Engineer: The target is a DUF4279 domain-containing protein from Chryseobacterium.

Target sequence: MTEYILKIEASKQFFPQITSVLGIEPSKTDYAWELSIKENDEVFTKAIPYFISLIEHKRSELEKIGITGGSVSVWLYKVYIGQCNMEFSPAEMKLLSDHDITLCVSCWEDVKDDQVEKNR

Starting minibinder: QPDIEEVAELIAVAARNSSPTRDEIERAVIAYVEEHPEEFGPPSRATQFLVQQVKHQVIARLRQ

In silico complex, binder last:
Amino acid sequence: MTEYILKIEASKQFFPQITSVLGIEPSKTDYAWELSIKENDEVFTKAIPYFISLIEHKRSELEKIGITGGSVSVWLYKVYIGQCNMEFSPAEMKLLSDHDITLCVSCWEDVKDDQVEKNR
Amino acid sequence: QPDIEEVAELIAVAARNSSPTRDEIERAVIAYVEEHPEEFGPPSRATQFLVQQVKHQVIARLRQ
């Protein structure tokens, strides 16, 4: 399973304002304002351009509520069996760089037959 | 310095009879990390990598 997450770190009192500025509800708010996209959906190859499109014209409005460039990051969480393969195109890397956004990657190898042998 | 295995064991023991979802486990790990800055340091990207590590260790222990 591969999941991409746009994370915006802020005090939780500002999360409704982030939602208002971006025009989209977050997926999770436990740590940060987070918008999650799972790779096996319709966004199979497009998470980074999509996240950039949400924020690129909203930076000024985000700055007014204290959201700076360092507060915004993109995370890739990957749980895999056997082999972990990833590809980032030059265009995706340029989008991240142009908008000063860090890509964070966390990968975990799962046990492929665990749920067959162990109770869940 | 946090002891990842010890923290994961503590959380797994507390959760073992509730059949938590992966999101519920992550929420519990985040709460623990935020309550123990002396072990995990201030909130940062590094602490979120540690949250993932602890979460997956909890999941592994609950599958046993």

Analyst: All structures and effects on binding here are computed, and none has been tested experimentally.

Engineer: What do Asp23His, Ser44Thr and Phe49Leu do to the binder?

Analyst: Asp23, in helix 2, forms a salt bridge with target Lys28, and loop residue Ser44 grazes target Tyr31. Phe49, in helix 3, rests on the target's Trp75, Cys104 and Ser106. The mutant is predicted to destabilize the complex greatly. It has no reliable placement, so the cause cannot be traced to one change.

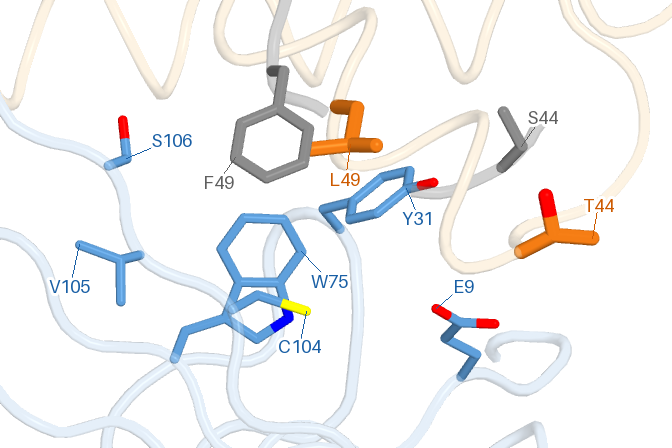
Phe49Leu and Ser44Thr near target Tyr31, Trp75 and Cys104, with old side chains gray, new ones orange and target residues blue. Dashes in these pictures mark polar contacts in a single prediction; the text counts only contacts that most of the models share.

Engineer: And His56Arg alone?

Analyst: His56, in helix 3, lies against target Trp108. The modelled interaction gets weaker, and the binding position becomes uncertain. A compact ring may suit the tryptophan better than a long, charged chain.

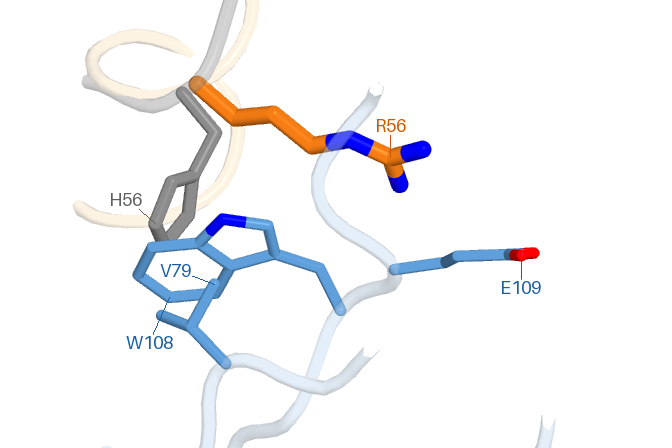
His56Arg with target Val79, Trp108 and Glu109.

Engineer: How about Asp23Tyr, Arg45Gln, Phe49Leu and Gln52Asp?

Analyst: Besides the Asp23 and Phe49 contacts, this involves two more in helix 3. Arg45 hydrogen-bonds to the backbone of target Gly70 and lies across Trp75, Thr102 and Cys104, while Gln52 meets target Tyr77. The mutant is predicted to be strongly deleterious, with no dependable pose. Glutamine may lack arginine's reach, but that change is not isolated.

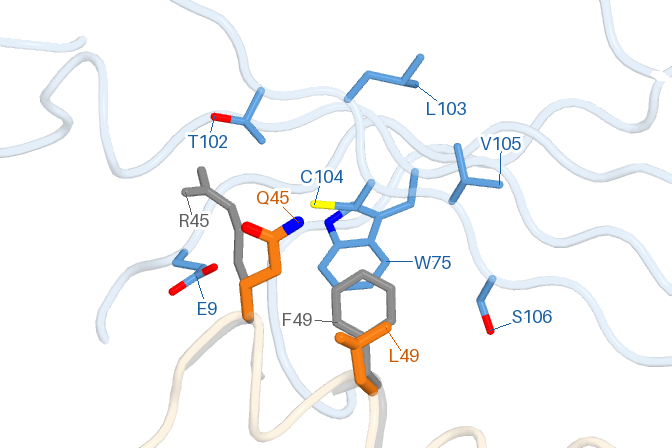
Arg45Gln and Phe49Leu, overlaid on the parent's pose, with target Trp75, Thr102 and Cys104.

Engineer: What about Glu26Gln, Arg27Gly, His56Asn and Arg63Asn?

Analyst: Glu26 and Arg27, in helix 2, pair with target Lys28 and Asp30. Along helix 3, His56 meets target Trp108 and Arg63 pairs with target Asp110. The modelled interaction gets much weaker, and no clear arrangement emerges. The neutral replacements cannot form salt bridges, and glycine may also loosen the helix.

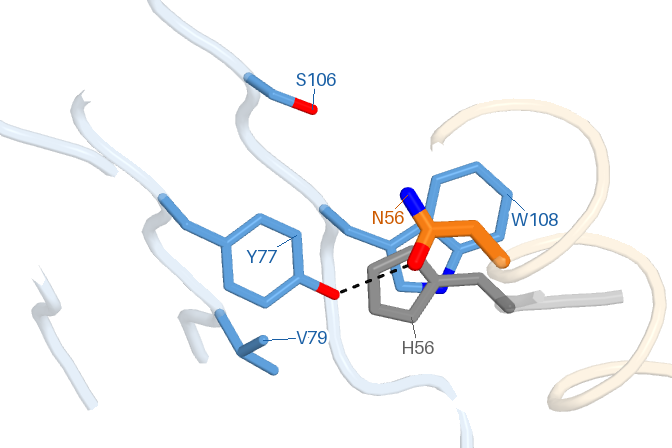
His56Asn with target Tyr77 and Trp108.

Engineer: Take Glu26His, Arg27Met, Glu34Val and Gln52Arg.

Analyst: Glu26 and Arg27 hold those same salt bridges, Glu34 of helix 2 brushes target Asp30 and Tyr31, and Gln52 touches target Tyr77. A large destabilization is predicted. The placement is unreliable, though lost charge pairing is again a plausible cause.

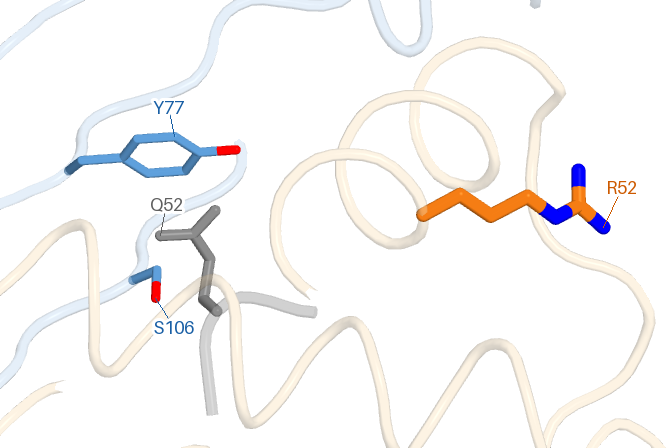
Gln52Arg, overlaid on the parent's pose, with target Tyr77 and Ser106.

Engineer: And Glu26Trp, Gln48Phe, Phe49Val and Gln52Ile?

Analyst: Gln48, in helix 3, sits against target Tyr31 and Trp75. The others contact the target's Lys28, Trp75, Cys104, Ser106 and Tyr77. This combination is predicted to be highly deleterious and yields no trustworthy pose. Extra hydrophobic side chains may not help unless their shapes fit.

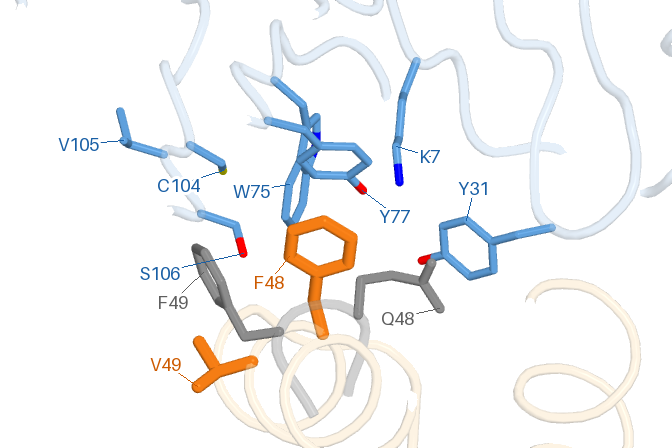
Gln48Phe and Phe49Val, overlaid on the parent's pose, with target Tyr31, Trp75 and Cys104.

Engineer: What does Arg63Tyr do?

Analyst: Arg63, near the binder's C-terminus, forms the salt bridge to target Asp110. The change is predicted to destabilize the complex. The pose is uncertain, but tyrosine has no positive charge to offer the aspartate, which probably matters.

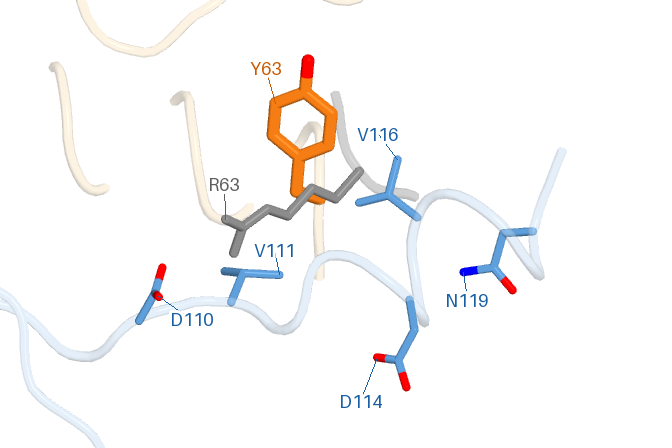
Arg63Tyr with target Asp110, Val111 and Asp114.

Engineer: And Gln48Ser?

Analyst: Gln48 contacts the target's Tyr31 and Trp75 rings. The modelled interaction gets much stronger, and this mutant becomes the parent. Ser48 keeps the Trp75 contact and hydrogen-bonds to target Glu9. The binder also shifts: its Arg22 pairs with target Asp110, its Glu34 pairs with target Lys12, and its Pro43 settles against target Glu9. The salt bridges of binder Asp23 and Arg27 are lost, as is the contact between Phe49 and target Ser106. I infer that the short, polar side chain lets the binder seat better while adding a bond of its own.

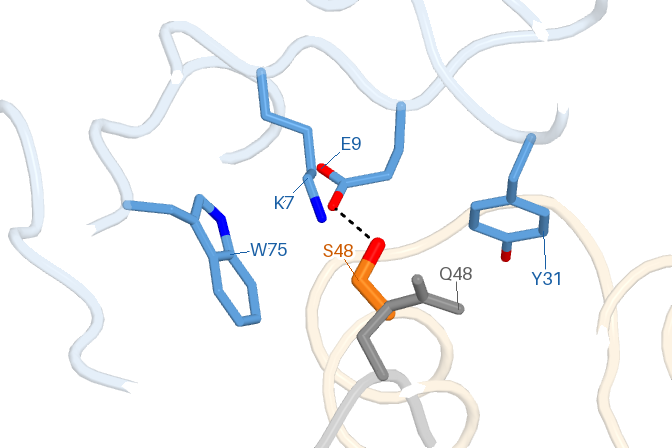
Gln48Ser with target Glu9, Tyr31 and Trp75.

Engineer: On that parent, what about Arg45Val?

Analyst: Arg45 bonds to the target's Gly70 backbone and stretches over Trp75, Thr102 and Cys104. The change is predicted to be severely deleterious. Valine only skims this patch, and binder Ser44 loses a backbone hydrogen bond to target Tyr31. The site seems to need arginine's length and hydrogen-bonding tip.

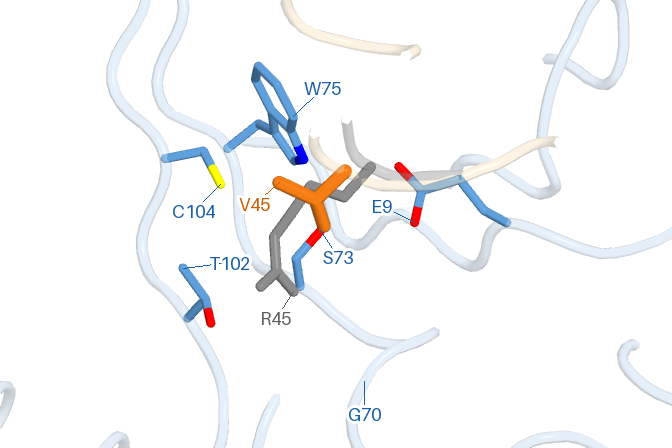
Arg45Val with target Gly70, Trp75, Thr102 and Cys104.

Engineer: How do Arg22Leu, Val33Trp, Glu34His and Pro42Arg fare?

Analyst: In helix 2, Arg22 and Glu34 pair with target Asp110 and Lys12. Val33 and loop residue Pro42 lightly touch target Tyr31. The modelled interaction gets far weaker. The binder shifts, with Trp33 against target Tyr31, His34 bonded to the target's Asp30 backbone, and neither Leu22 nor Arg42 in lasting contact. Binder Arg45 and Ser48 gain hydrogen bonds to target Thr102 and Tyr31, but these apparently cannot offset the lost charge pairs or the altered seating.

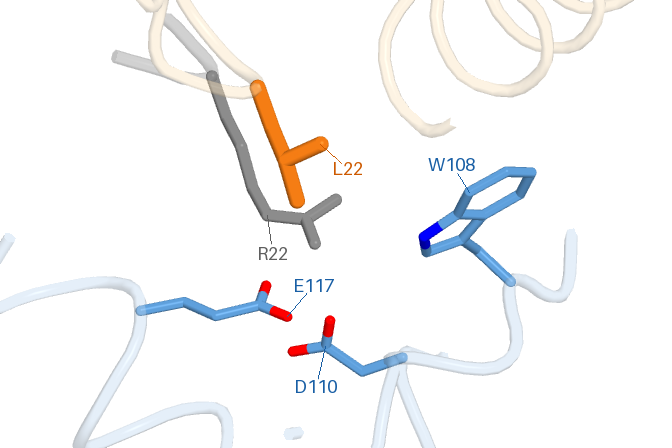
Arg22Leu with target Trp108 and Asp110.

Engineer: And Arg63Gln?

Analyst: Arg63 still pairs with target Asp110. Glutamine is predicted to be deleterious, and it only brushes target Asp110 and Lys112. Together with the tyrosine result, this suggests that polarity cannot substitute for positive charge here.

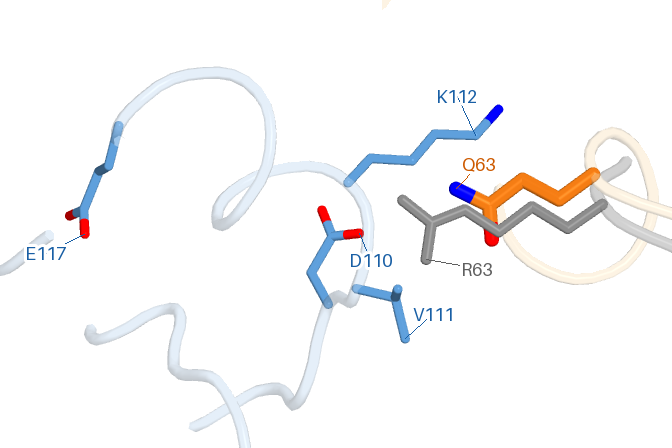
Arg63Gln with target Asp110 and Lys112.

Engineer: What about Arg45Asn, Phe49Trp and Ala60Trp?

Analyst: Arg45 reaches target Gly70, Phe49 lies on target Trp75 and Cys104, and Ala60 in helix 3 has no lasting contact. The mutant is predicted to destabilize the complex sharply. Trp49 keeps the phenylalanine's partners and Trp60 finds none. Binder Ile59 and Arg63 gain contacts with target Trp108 and Asp114. Asn45, however, hardly reaches its patch, and the Ser44 backbone bond disappears. The resemblance to Arg45Val makes position 45 the likeliest cause.

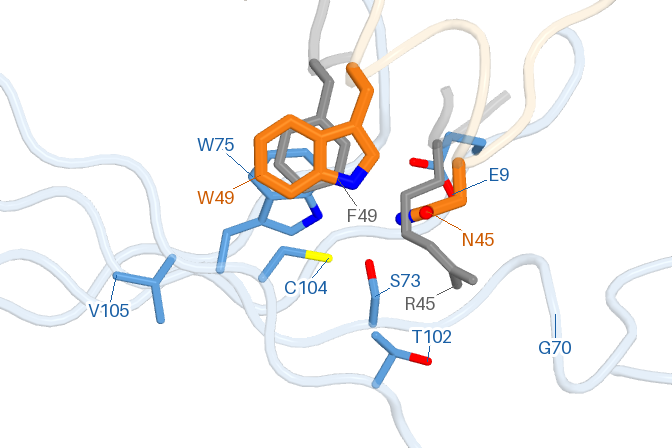
Arg45Asn and Phe49Trp with target Gly70, Trp75 and Cys104.

Engineer: Take Ser19Gly, Ser44Asn and Val51Ile.

Analyst: Ser44 bonds through its backbone to target Tyr31. Loop residue Ser19 and Val51 in helix 3 make no regular contact. The mutant is predicted to be beneficial and becomes the parent. Gly19 stays clear, Asn44 keeps the backbone bond, and Ile51 now reaches target Tyr31, although binder Gln52 leaves target Tyr77. Isoleucine's extra carbon may improve packing on the ring, but no mutant separates these changes.

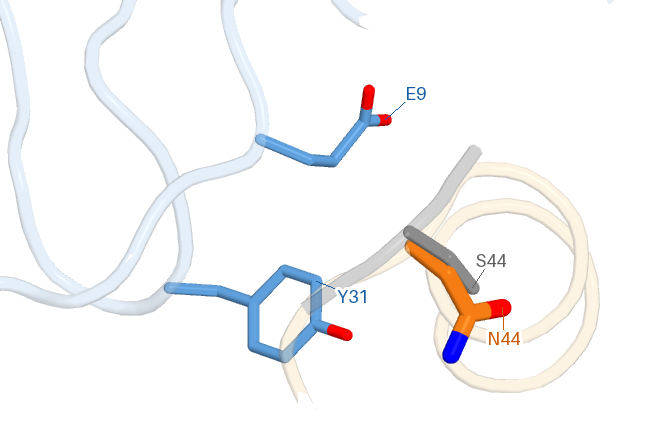
Ser44Asn with target Glu9 and Tyr31.

Engineer: And Arg22Glu, Lys55Ile and His56Thr?

Analyst: Arg22 touches target Trp108 and pairs with Asp110. In helix 3, Lys55 hydrogen-bonds to target Tyr77, and His56 lies against Tyr77 and Trp108. The modelled interaction gets weaker. Glu22 and Ile55 lose contact, and Thr56 just grazes Trp108. Binder Arg45 gains contact with target Trp75, while Arg27 leaves target Asp30. Poorer coverage of the aromatic rings, or an acid near Asp110, could be responsible.

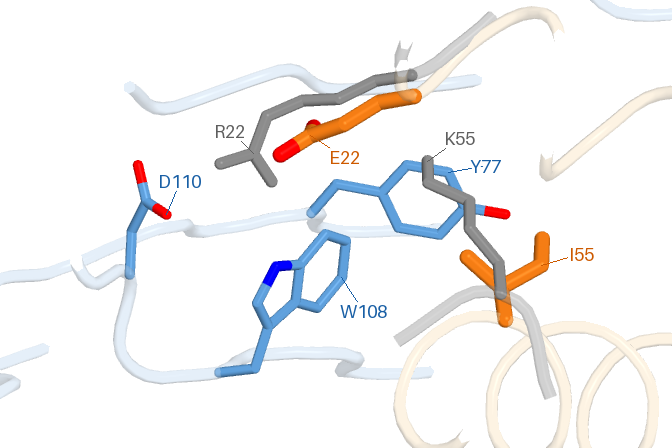
Arg22Glu and Lys55Ile with target Tyr77, Trp108 and Asp110.

Engineer: How about Arg27Thr, Arg45Ser, Lys55Leu and Gln64Glu?

Analyst: Arg27 leans on target Asp30, Arg45 bonds to target Gly70 and Thr102, Lys55 bonds to target Tyr77, and terminal Gln64 brushes target Lys118. The predicted effect is strongly deleterious. Of the new residues, only Ser45 holds a contact, a backbone hydrogen bond with target Glu9. The binder shifts, losing its Arg22 salt bridge and Asn44 backbone bond. Shortening residue 45 probably contributes again.

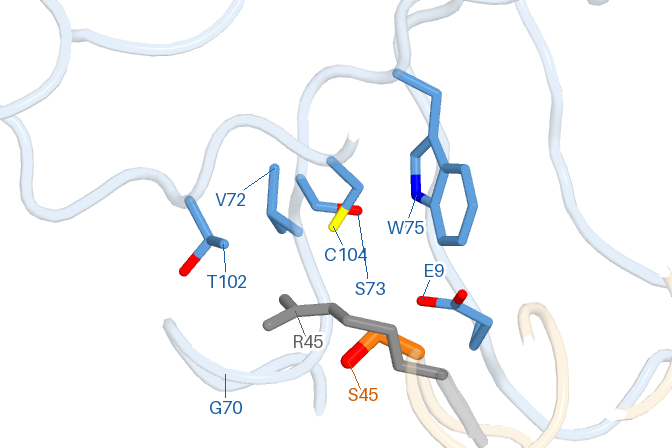
Arg45Ser with target Glu9, Gly70 and Thr102.

Engineer: What do Glu9Arg, Arg22Pro, Phe49Leu and Ala60Ile do?

Analyst: The binder's own Glu9, in helix 1, and Ala60 have no stable target contact. Arg22 meets target Trp108 and Asp110, and Phe49 covers target Trp75 and Cys104. The mutant is predicted to stabilize the complex and becomes the parent. Leu49 keeps only Trp75, and the other new residues make no lasting contact, so the contacts do not explain the gain. Still, the Arg22 salt bridge appears dispensable here, and Phe49Leu, earlier part of two losing mutants, is tolerated in this setting.

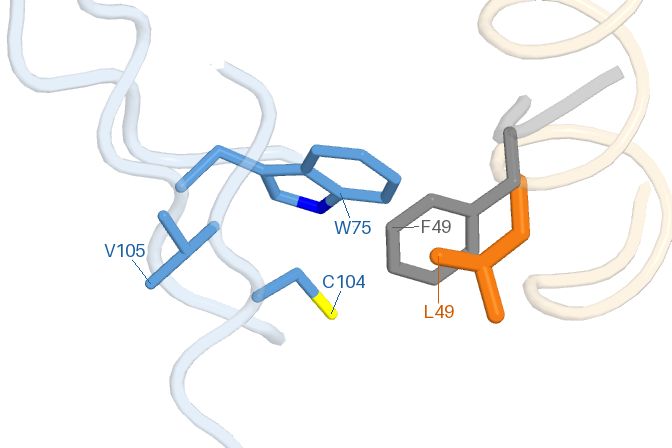
Phe49Leu with target Trp75 and Cys104.

Engineer: And Gly19Lys?

Analyst: Gly19 sits in a loop without a regular target partner. The change is predicted to be neutral, so the parent stays. Lysine finds no partner either, which probably explains the indifference.

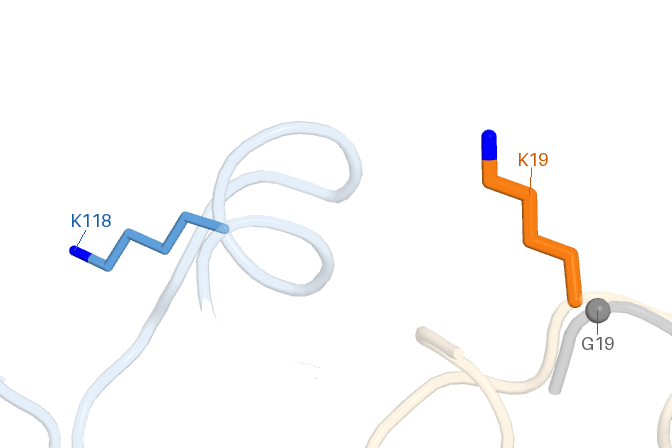
Gly19Lys with target Lys118.

Engineer: What about Val33Ile, Glu34Lys and Ser48Ala?

Analyst: Val33 skims target Tyr31, Glu34 pairs with target Lys12, and Ser48 bonds to target Glu9 while touching Trp75. The modelled interaction gets much weaker, with no credible pose. Lys34 could repel Lys12, and alanine lacks serine's hydroxyl, but their effects cannot be separated.

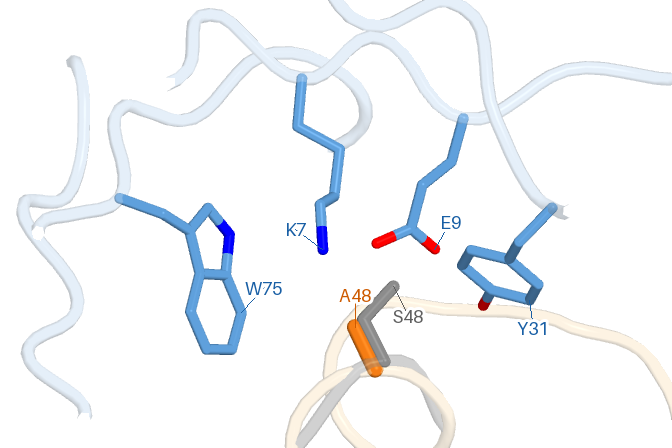
Ser48Ala with target Glu9, Tyr31 and Trp75.

Engineer: Which design comes out best overall?

Analyst: The current parent, carrying Glu9Arg, Ser19Gly, Arg22Pro, Ser44Asn, Gln48Ser, Phe49Leu, Val51Ile and Ala60Ile. Its interface is modelled with confidence, and its predicted binding is far stronger than the starting design's.

Final sequence: QPDIEEVARLIAVAARNSGPTPDEIERAVIAYVEEHPEEFGPPNRATSLLIQQVKHQVIIRLRQ

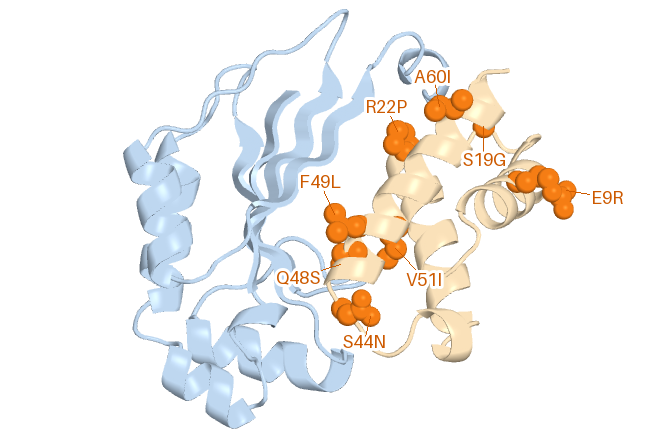
The final complex, with the target pale blue, the binder pale orange and side chains that differ from the start as orange spheres.

Engineer: So what does this target want from a binder?

Analyst: The predictions favor a long arginine at binder position 45, bonding to target Gly70 and Thr102, and a small, polar serine at 48, between target Glu9 and Trp75. Histidine at 56 suits target Trp108, and positive charge at 63 suits target Asp110. Single changes support each of these.

With less direct evidence, they favor glutamates at 26 and 34 facing target Lys28 and Lys12, and Arg27 against target Asp30. Binder Ile30, Thr47, Ile51 and the backbone of 44 gather around target Tyr31, while a hydrophobic residue at 49 covers target Trp75.

The predictions argue against shortening Arg45, neutralizing Arg63 or putting arginine at 56. More tentatively, they also disfavor restoring bulk at 48, removing its hydroxyl or giving up the acids on helix 2.